The target is a ligand-binding SRPBCC domain-containing protein from Cytophagales, or possibly a single domain of it.

Target sequence: MNFKITTTVSTPFRQVFRLFTKELFIKLSPPFPRLKLLRFDGSNTQDHVAVELDFLLFKQEWESVIVEKKESKEEIYFIDEGIKLPFFLKKWKHKHRIIQKDSKQAEIIDEIEFETPFKPLDILLYPILYFQFAYRKPIYQKVFGKEKTN

The site is largely hydrophobic. A helical stretch of the target presents Lys119, Pro120, Leu121, Ile123, Leu124, Ile128 and Phe131, while nearby loops add Phe32, Phe55, Leu57, Phe58, Phe87, Phe88, Pro117 and Phe118. The starting design is a 93-residue minibinder that meets this surface mainly through its first and third helices.

Starting design: SIREDLEEALKEAEEYGVTDESLERFLREHGEGGDDDELFEFDEEVSPEELFFNALSMFLDMIGDDPENREVIEELAEKYPILRRAYERYKSR

The two are predicted to dock like this:
């Protein structure tokens, strides 16, 4: 399963990337499940991010590692892959893209690829995960400014 | 939509053999006195019944406060006993 969510912001791409920090990561967290940050190394290759997810009746751990990072003239991206995943995931890959749109604007693109242990779970989890990442859009726009047409 | 996603998932689960009956059998085989919470383990190979029931419970936690969604859930729970079990648990918290 895969999906992509694009958010346009009124901040240039390098400035957006500089603020892809631990603080932003925490702000992007949806209200449920509650997230406790366990480890945040950064976005360089071999950096780890680990969280504890607190569902009402149980807790799950999620740990990812940055497997690739690349900077070009108009794009910065990094890719994380899950190495310790909640019970409902077998594979997780998240490509974070920040692309210069024009002199004042950037696009933040969250590209998600995931697999679950079996197909009925794919169906339930897709809208859940889509919502979790769509939740980021207003937060990105609050932090970096809303899209402008002029 | 919520209805389409929920109904499709429930139908696919039945085709996989995951039903309220298969869940109940799993619970009897793995727990005296049967507490559904005893099925939620973190780091073991998890049965299809546990996986689906836990995911269904998470789905209800996410969407169940919306009255329009509750109407859909109650309608589908008449057709799918495993959803009824999950919804009764959701309501009891």
């Amino acid at each position: 399963m895969n999906f992509k969510i694009t958010t346009t912001v009124s901040t240039p791409f390098r400035q957006v990337f500089r603020l892809f920090t631990k603080e932003l990561f925490i702000k992007l967290s949806p209200p449920f499940p509650r997230l406790k940050l366990l480890r945040f190394d950064g976005s360089n290759t071999q950096d780890h991010v680990a969280v504890e997810l607190d569902f009402l009746l149980f807790k799950q751990e999620w740990e990812s590692v940055i497997v690739e990072k690349k900077e070009s003239k108009e794009e910065i991206y990094f890719i994380d892959e899950g190495i310790k995943l909640p019970f409902f995931l077998k594979k997780w890959k998240h490509k974070h893209r920040i692309i210069q749109k024009d002199s004042k604007q950037a696009e933040i693109i969250d590209e998600i690829e995931f697999e679950t242990p079996f197909k009925p779970l794919d169906i339930l989890l897709y809208p859940i995960l889509y919502f979790q990442f769509a939740y980021r859009k207003p937060i990105y726009q609050k932090v970096f400014g809303k899209e402008k047409t002029n | 939509s919520i209805r389409e996603d929920l109904e499709e998932a429930l139908k696919e689960a039945e085709e996989y053999g995951v039903t309220d009956e298969s869940l109940e059998r799993f619970l009897r085989e793995h727990g005296e006195g049967g507490d559904d919470d005893e099925l939620f383990e973190f780091d073991e190979e998890v049965s299809p019944e546990e996986l689906f029931f836990n995911a269904l419970s998470m789905f209800l936690d996410m969407i169940g406060d919306d009255p329009e969604n509750r109407e859909v859930i109650e309608e589908l729970a008449e057709k799918y006993p495993i959803l009824r079990r999950a919804y009764e648990r959701y309501k009891s918290r």

All structures here are predicted, and every binding outcome is computed from them rather than measured. Each mutant carries substitutions in the binder and is compared with the template, meaning the best design up to that point.

## Mutant 1: A55V and D61T

With A55V and D61T together in the third helix, predicted affinity increases. The binder's Ala55 packs only against the target's Leu121, whereas valine also reaches Phe88 and Leu124. Thr61 keeps the contact that aspartate makes with the target's Phe32, and the binder's Phe42 picks up the target's Phe87.

Better filling of a hydrophobic hollow could explain the gain, as could removing a charge beside an aromatic ring. Both substitutions go into the template.

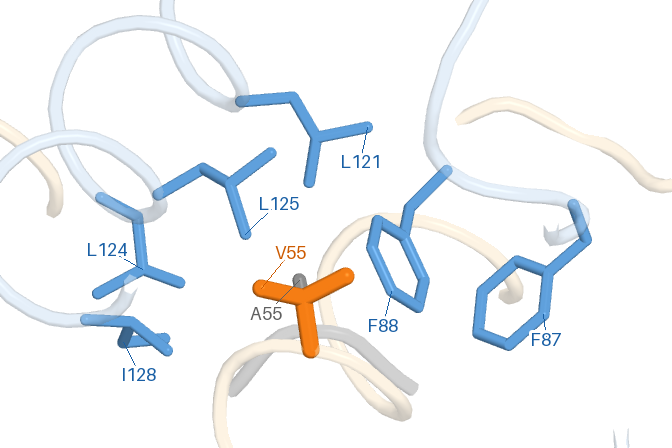
A55V among the target's Phe88, Leu121 and Leu124, with the old side chain in gray, the new one in orange and target residues in blue. The close-ups each come from a single predicted structure, whose polar contacts are dashed; the discussion ignores those that don't recur across predictions.

## Mutant 2: L51Q

The predicted effect of L51Q is positive. In the third helix, Leu51 lies against the target's Phe87, Pro117 and Phe118; glutamine keeps these partners and adds Leu121. Neighboring contacts shift too, with the binder's Val46 and Asn54 meeting the target's Phe87 and Phe58, respectively, while a few others drop away.

Glutamine is polar, but its slender, flexible chain may pack along these residues while leaving the amide within reach of water. Gln51 is carried forward.

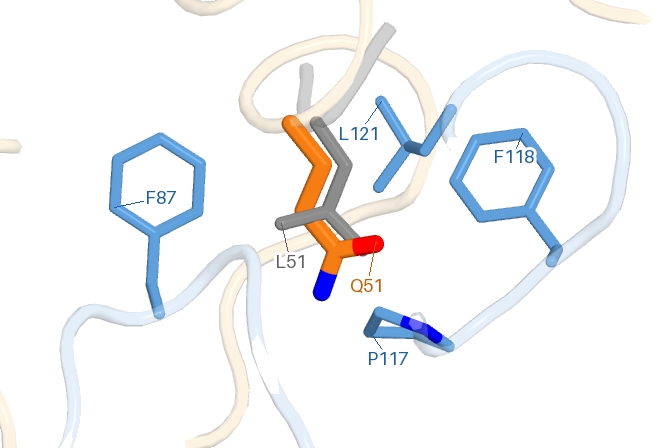
L51Q beside the target's Phe87, Pro117, Phe118 and Leu121.

## Mutant 3: E12Y

E12Y, in the first helix, decreases predicted affinity. The binder's Glu12 packs against the target's Lys119, Pro120 and Ile123 and forms a salt bridge with the lysine. Tyrosine touches the same residues but has no negative charge, so the lost salt bridge is the likely cost. The template keeps Glu12.

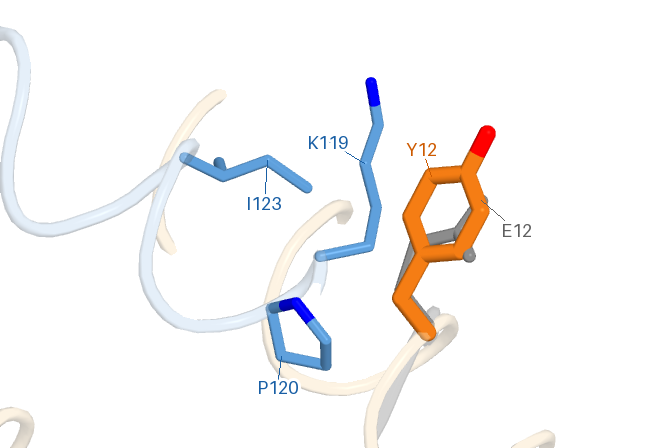
E12Y next to the target's Lys119, Pro120 and Ile123.

## Mutant 4: A9L

Predicted affinity decreases sharply with A9L. Ala9, in the binder's first helix, nestles against the target's Ile123 and Leu124, and with leucine there the complex has no reliable predicted arrangement. Leucine suits those neighbors chemically, so the trouble is probably a lack of room. Alanine stays.

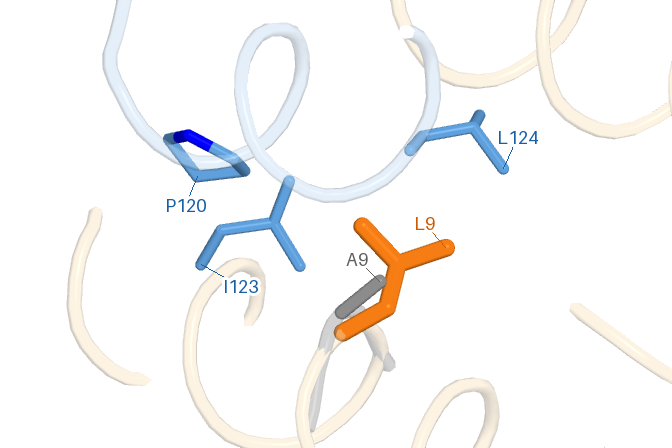
A9L facing the target's Pro120, Ile123 and Leu124.

## Mutant 5: D5W and M62I

Combining D5W with M62I has a negative predicted effect. In the first helix, Asp5 only grazes the target's Ile123 and Pro127, while tryptophan packs on both and hydrogen-bonds to the Ile123 backbone. In the third helix, Met62 spans the target's Phe32, Ile128 and Phe131, but the shorter, branched isoleucine misses Phe131.

That loss may outweigh the new contacts, although the pair cannot be separated. Neither substitution is kept.

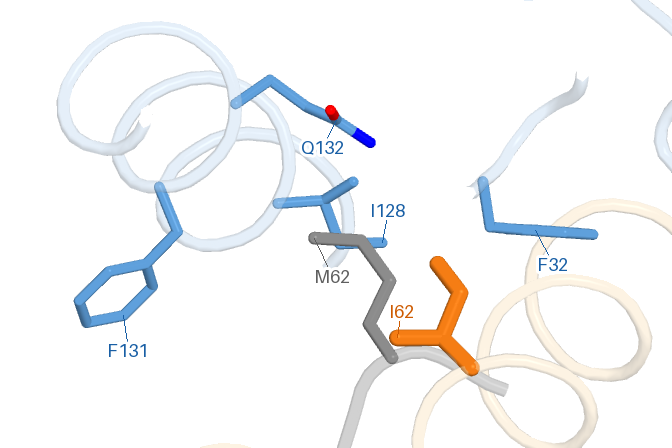
M62I near the target's Phe32, Ile128 and Phe131.

## Mutant 6: L6Y and R93Q

For L6Y with R93Q, the predicted effect is strongly negative. Leu6, in the binder's first helix, just brushes the target's Leu124, and the terminal Arg93 has no consistent partner on the target. The mutant cannot be placed with confidence, so there are no new contacts to interpret. A bulky tyrosine might disturb the binder's own packing, but that is a guess. The template is unchanged.

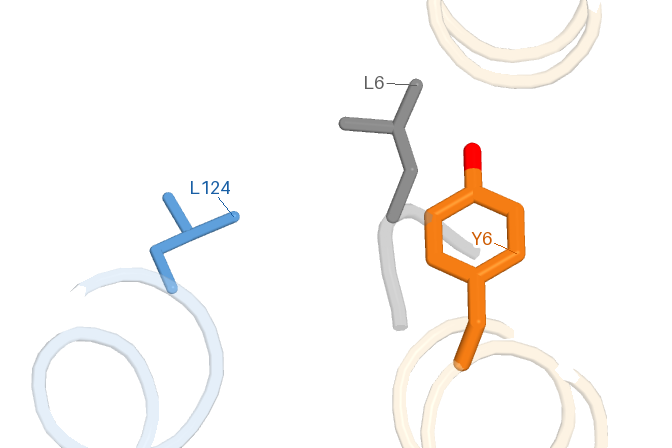
L6Y near the target's Leu124, with the mutant overlaid on the template's pose.

## Mutant 7: A13Y

A13Y brings a large decrease in predicted affinity. Ala13, in the first helix, packs directly on the target's Pro120, yet the much bigger tyrosine hardly meets it. The binder's Asp5 and Tyr16 gain contacts, while its Met58 loses the target's Phe88. The ring probably cannot fit where the methyl group sits and shifts the binder's seating. Ala13 remains.

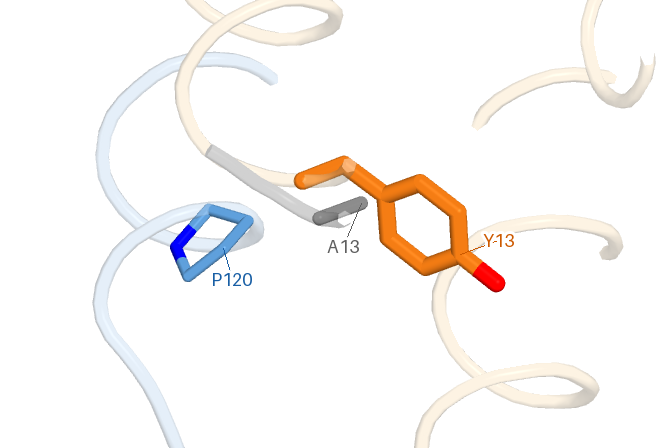
A13Y beside the target's Pro120.

## Mutant 8: E12I and F40Y

When E12I is paired with F40Y, predicted affinity decreases steeply. No dependable model of the complex emerges. Isoleucine cannot supply the binder's salt bridge to the target's Lys119, which fits the result for E12Y. However, the binder's loop residue Phe40, though it lacks a steady target contact in the template, could matter structurally. Both substitutions are dropped.

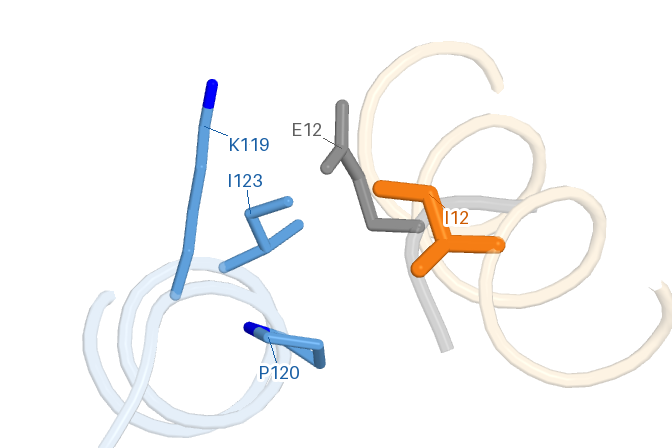
E12I by the target's Lys119, Pro120 and Ile123, with the mutant superimposed on the template's pose.

## Mutant 9: A9E and F40L

A9E and F40L together have a strongly negative predicted effect. Again the binder's placement is uncertain. Glutamate puts a larger, charged group where Ala9 meets the target's Ile123 and Leu124, and alongside A9L this suggests a tight space. Because the loop residue Phe40 changes as well, the blame cannot be assigned to position 9 alone. The template stands.

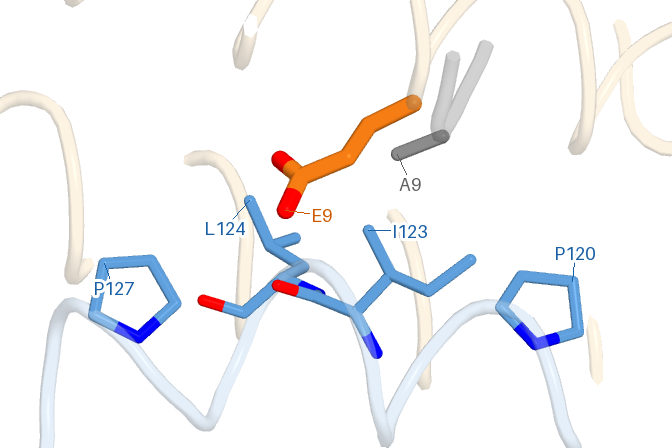
A9E facing the target's Pro120, Ile123, Leu124 and Pro127.

## Mutant 10: F52V and R93Q

A large decrease in predicted affinity follows F52V with R93Q. Phe52, in the third helix, covers the target's Pro120 and Leu124, whereas valine loses both and touches Phe118 instead. Gln93 makes only a glancing contact with the target's Leu57.

A gap left by the missing ring is the likeliest explanation, though R93Q is never tested alone. Neither is retained.

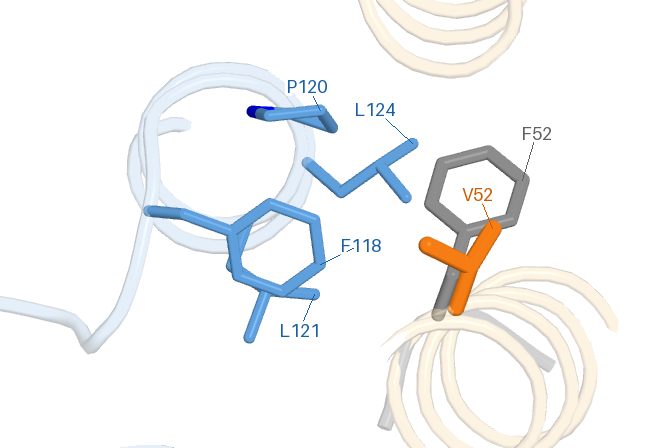
F52V among the target's Phe118, Pro120, Leu121 and Leu124.

## Mutant 11: Q51Y and M62F

Introducing Q51Y and M62F decreases predicted affinity substantially. Tyr51 has the same target partners as glutamine. Phe62 keeps the target's Phe32 and Ile128 and adds Pro33 and Phe55, but gives up Phe131.

Despite some gains elsewhere, the binder's Val46, Asn54 and Val55 lose contact with the target's Phe87, Phe58 and Phe88, respectively. The rigid rings may be unsettling the packing around the third helix. The template keeps Gln51 and Met62.

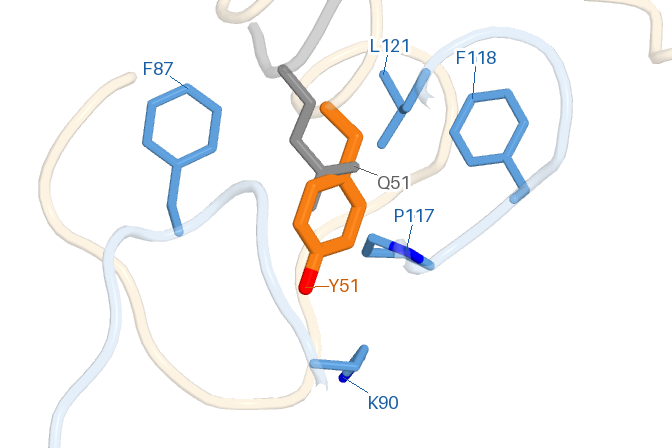
Q51Y beside the target's Phe87, Pro117, Phe118 and Leu121.

## Mutant 12: Q51H

On its own, Q51H has a strongly negative predicted effect. Histidine still meets the target's Phe87, Pro117, Phe118 and Leu121, and the only contact lost is between the binder's Val46 and the target's Phe87. So small a difference does not readily explain the size of the drop, though a ring may adapt less well than glutamine. Gln51 stays.

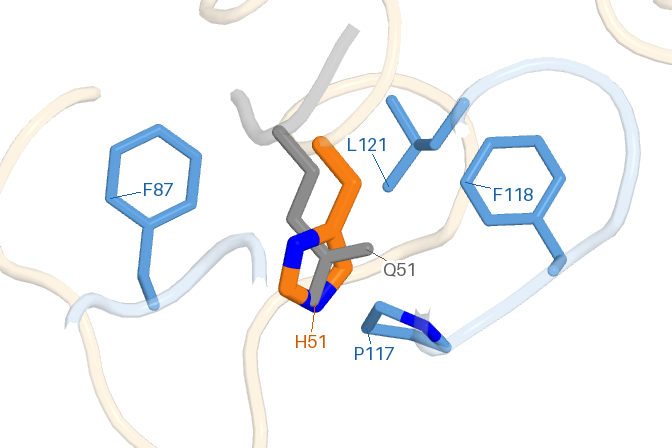
Q51H next to the target's Phe87, Pro117, Phe118 and Leu121.

## Mutant 13: Q51V

With Q51V, predicted affinity decreases markedly. Valine keeps the target's Phe87, Phe118 and Leu121 but falls short of Pro117. The binder's first helix gains some contacts, while its Val46 loses the target's Phe87 and its Met62 loses Phe131.

Of the residues tried at position 51, only glutamine comes with that Val46 contact. Its long, unbranched shape may let the neighboring loop settle in a way that branched or ring side chains do not, and it remains in the template.

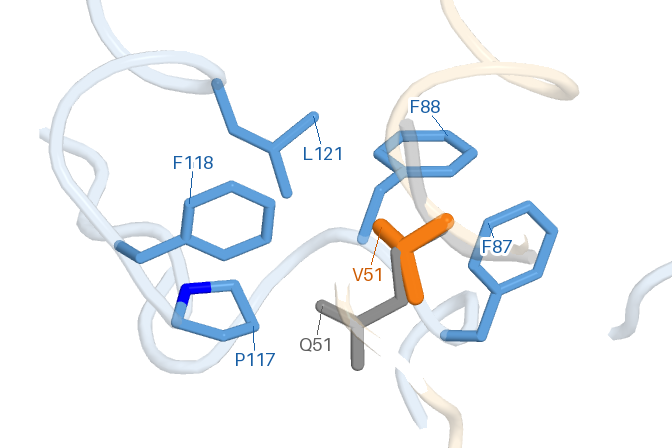
Q51V near the target's Phe87, Pro117, Phe118 and Leu121.

## Mutant 14: N54L and S57H

Together, N54L and S57H increase predicted affinity. Both sit in the third helix. Leu54 keeps asparagine's contacts with the target's Phe58 and Phe87 and adds Leu57. His57 packs against that same leucine, which serine only skims.

The binder's loop joins in, with Phe40 meeting the target's Leu57 and Phe42 meeting Phe58 and Phe87, although Gln51 lets go of Pro117. Fuller burial of these hydrophobic target loops plausibly explains the gain. The pair enters the template and shares the credit.

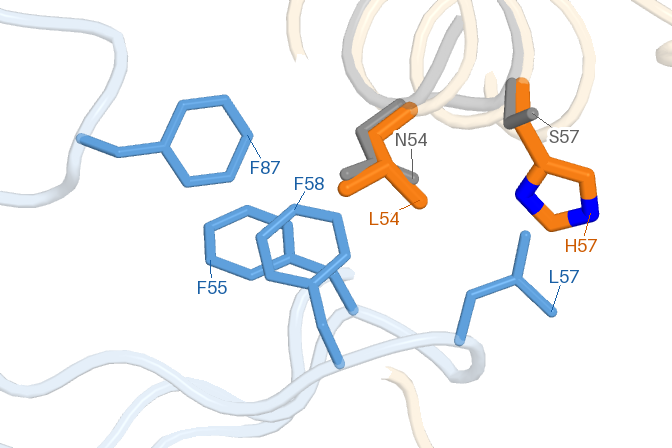
N54L and S57H against the target's Phe55, Leu57, Phe58 and Phe87.

## Mutant 15: S47T

S47T leaves predicted affinity essentially unchanged. Neither serine nor threonine has a lasting target contact from this loop position just before the third helix. Elsewhere, the binder's Gln51 regains the target's Pro117 and its Phe42 loses Gln60. A conservative swap away from the interface would be expected to matter little, and Ser47 is kept.

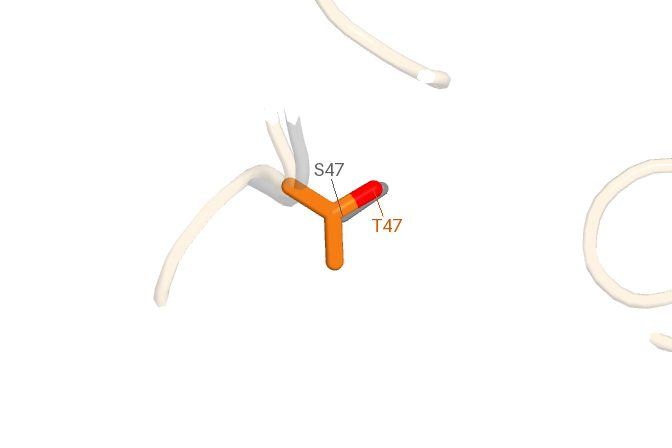
S47T, with no target residue close enough to be drawn.

## The final design

The best design is mutant 14, which carries L51Q, N54L, A55V, S57H and D61T. Its interface is modelled with confidence, and its predicted affinity is far higher than that of the starting design.

Final design: SIREDLEEALKEAEEYGVTDESLERFLREHGEGGDDDELFEFDEEVSPEEQFFLVLHMFLTMIGDDPENREVIEELAEKYPILRRAYERYKSR

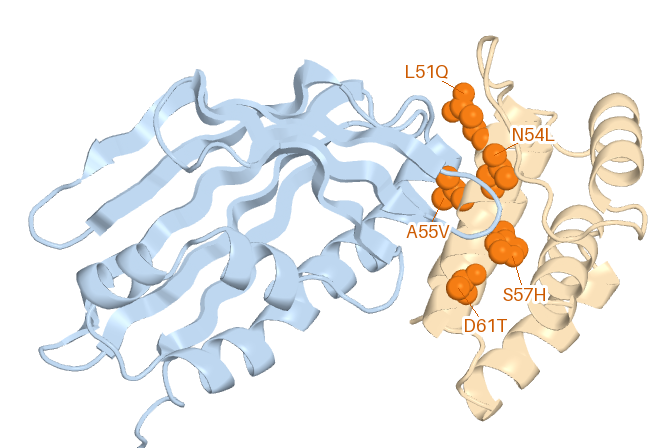
The whole final complex, with the target in pale blue, the binder in pale orange and side chains that differ from the start as orange spheres.

## What this target wants

The predictions favor a close hydrophobic fit along the binder's third helix. Phe52 covers the target's Pro120 and Leu124, Val55 sits among Phe88, Leu121 and Leu124, and the binder's Met58, Phe59 and Met62 surround the target's Ile128. Leu54 and His57, helped by the preceding loop, extend the interface over the target's Leu57, Phe58 and Phe87, while uncharged Thr61 rests on Phe32. Several of these preferences come from paired substitutions, so the individual contributions are uncertain. At position 51, flexible glutamine is favored over every alternative tried.

On the first helix, the predictions favor small residues at positions 9 and 13, against the target's Pro120, Ile123 and Leu124, and a negative charge at position 12 to pair with Lys119. They argue against crowding those alanines, removing that salt bridge, or putting a ring or branched side chain at position 51 and, more tentatively, against shrinking Phe52 or replacing Met62. Extra bulk looks most useful where the target's hydrophobic surface is still incompletely covered.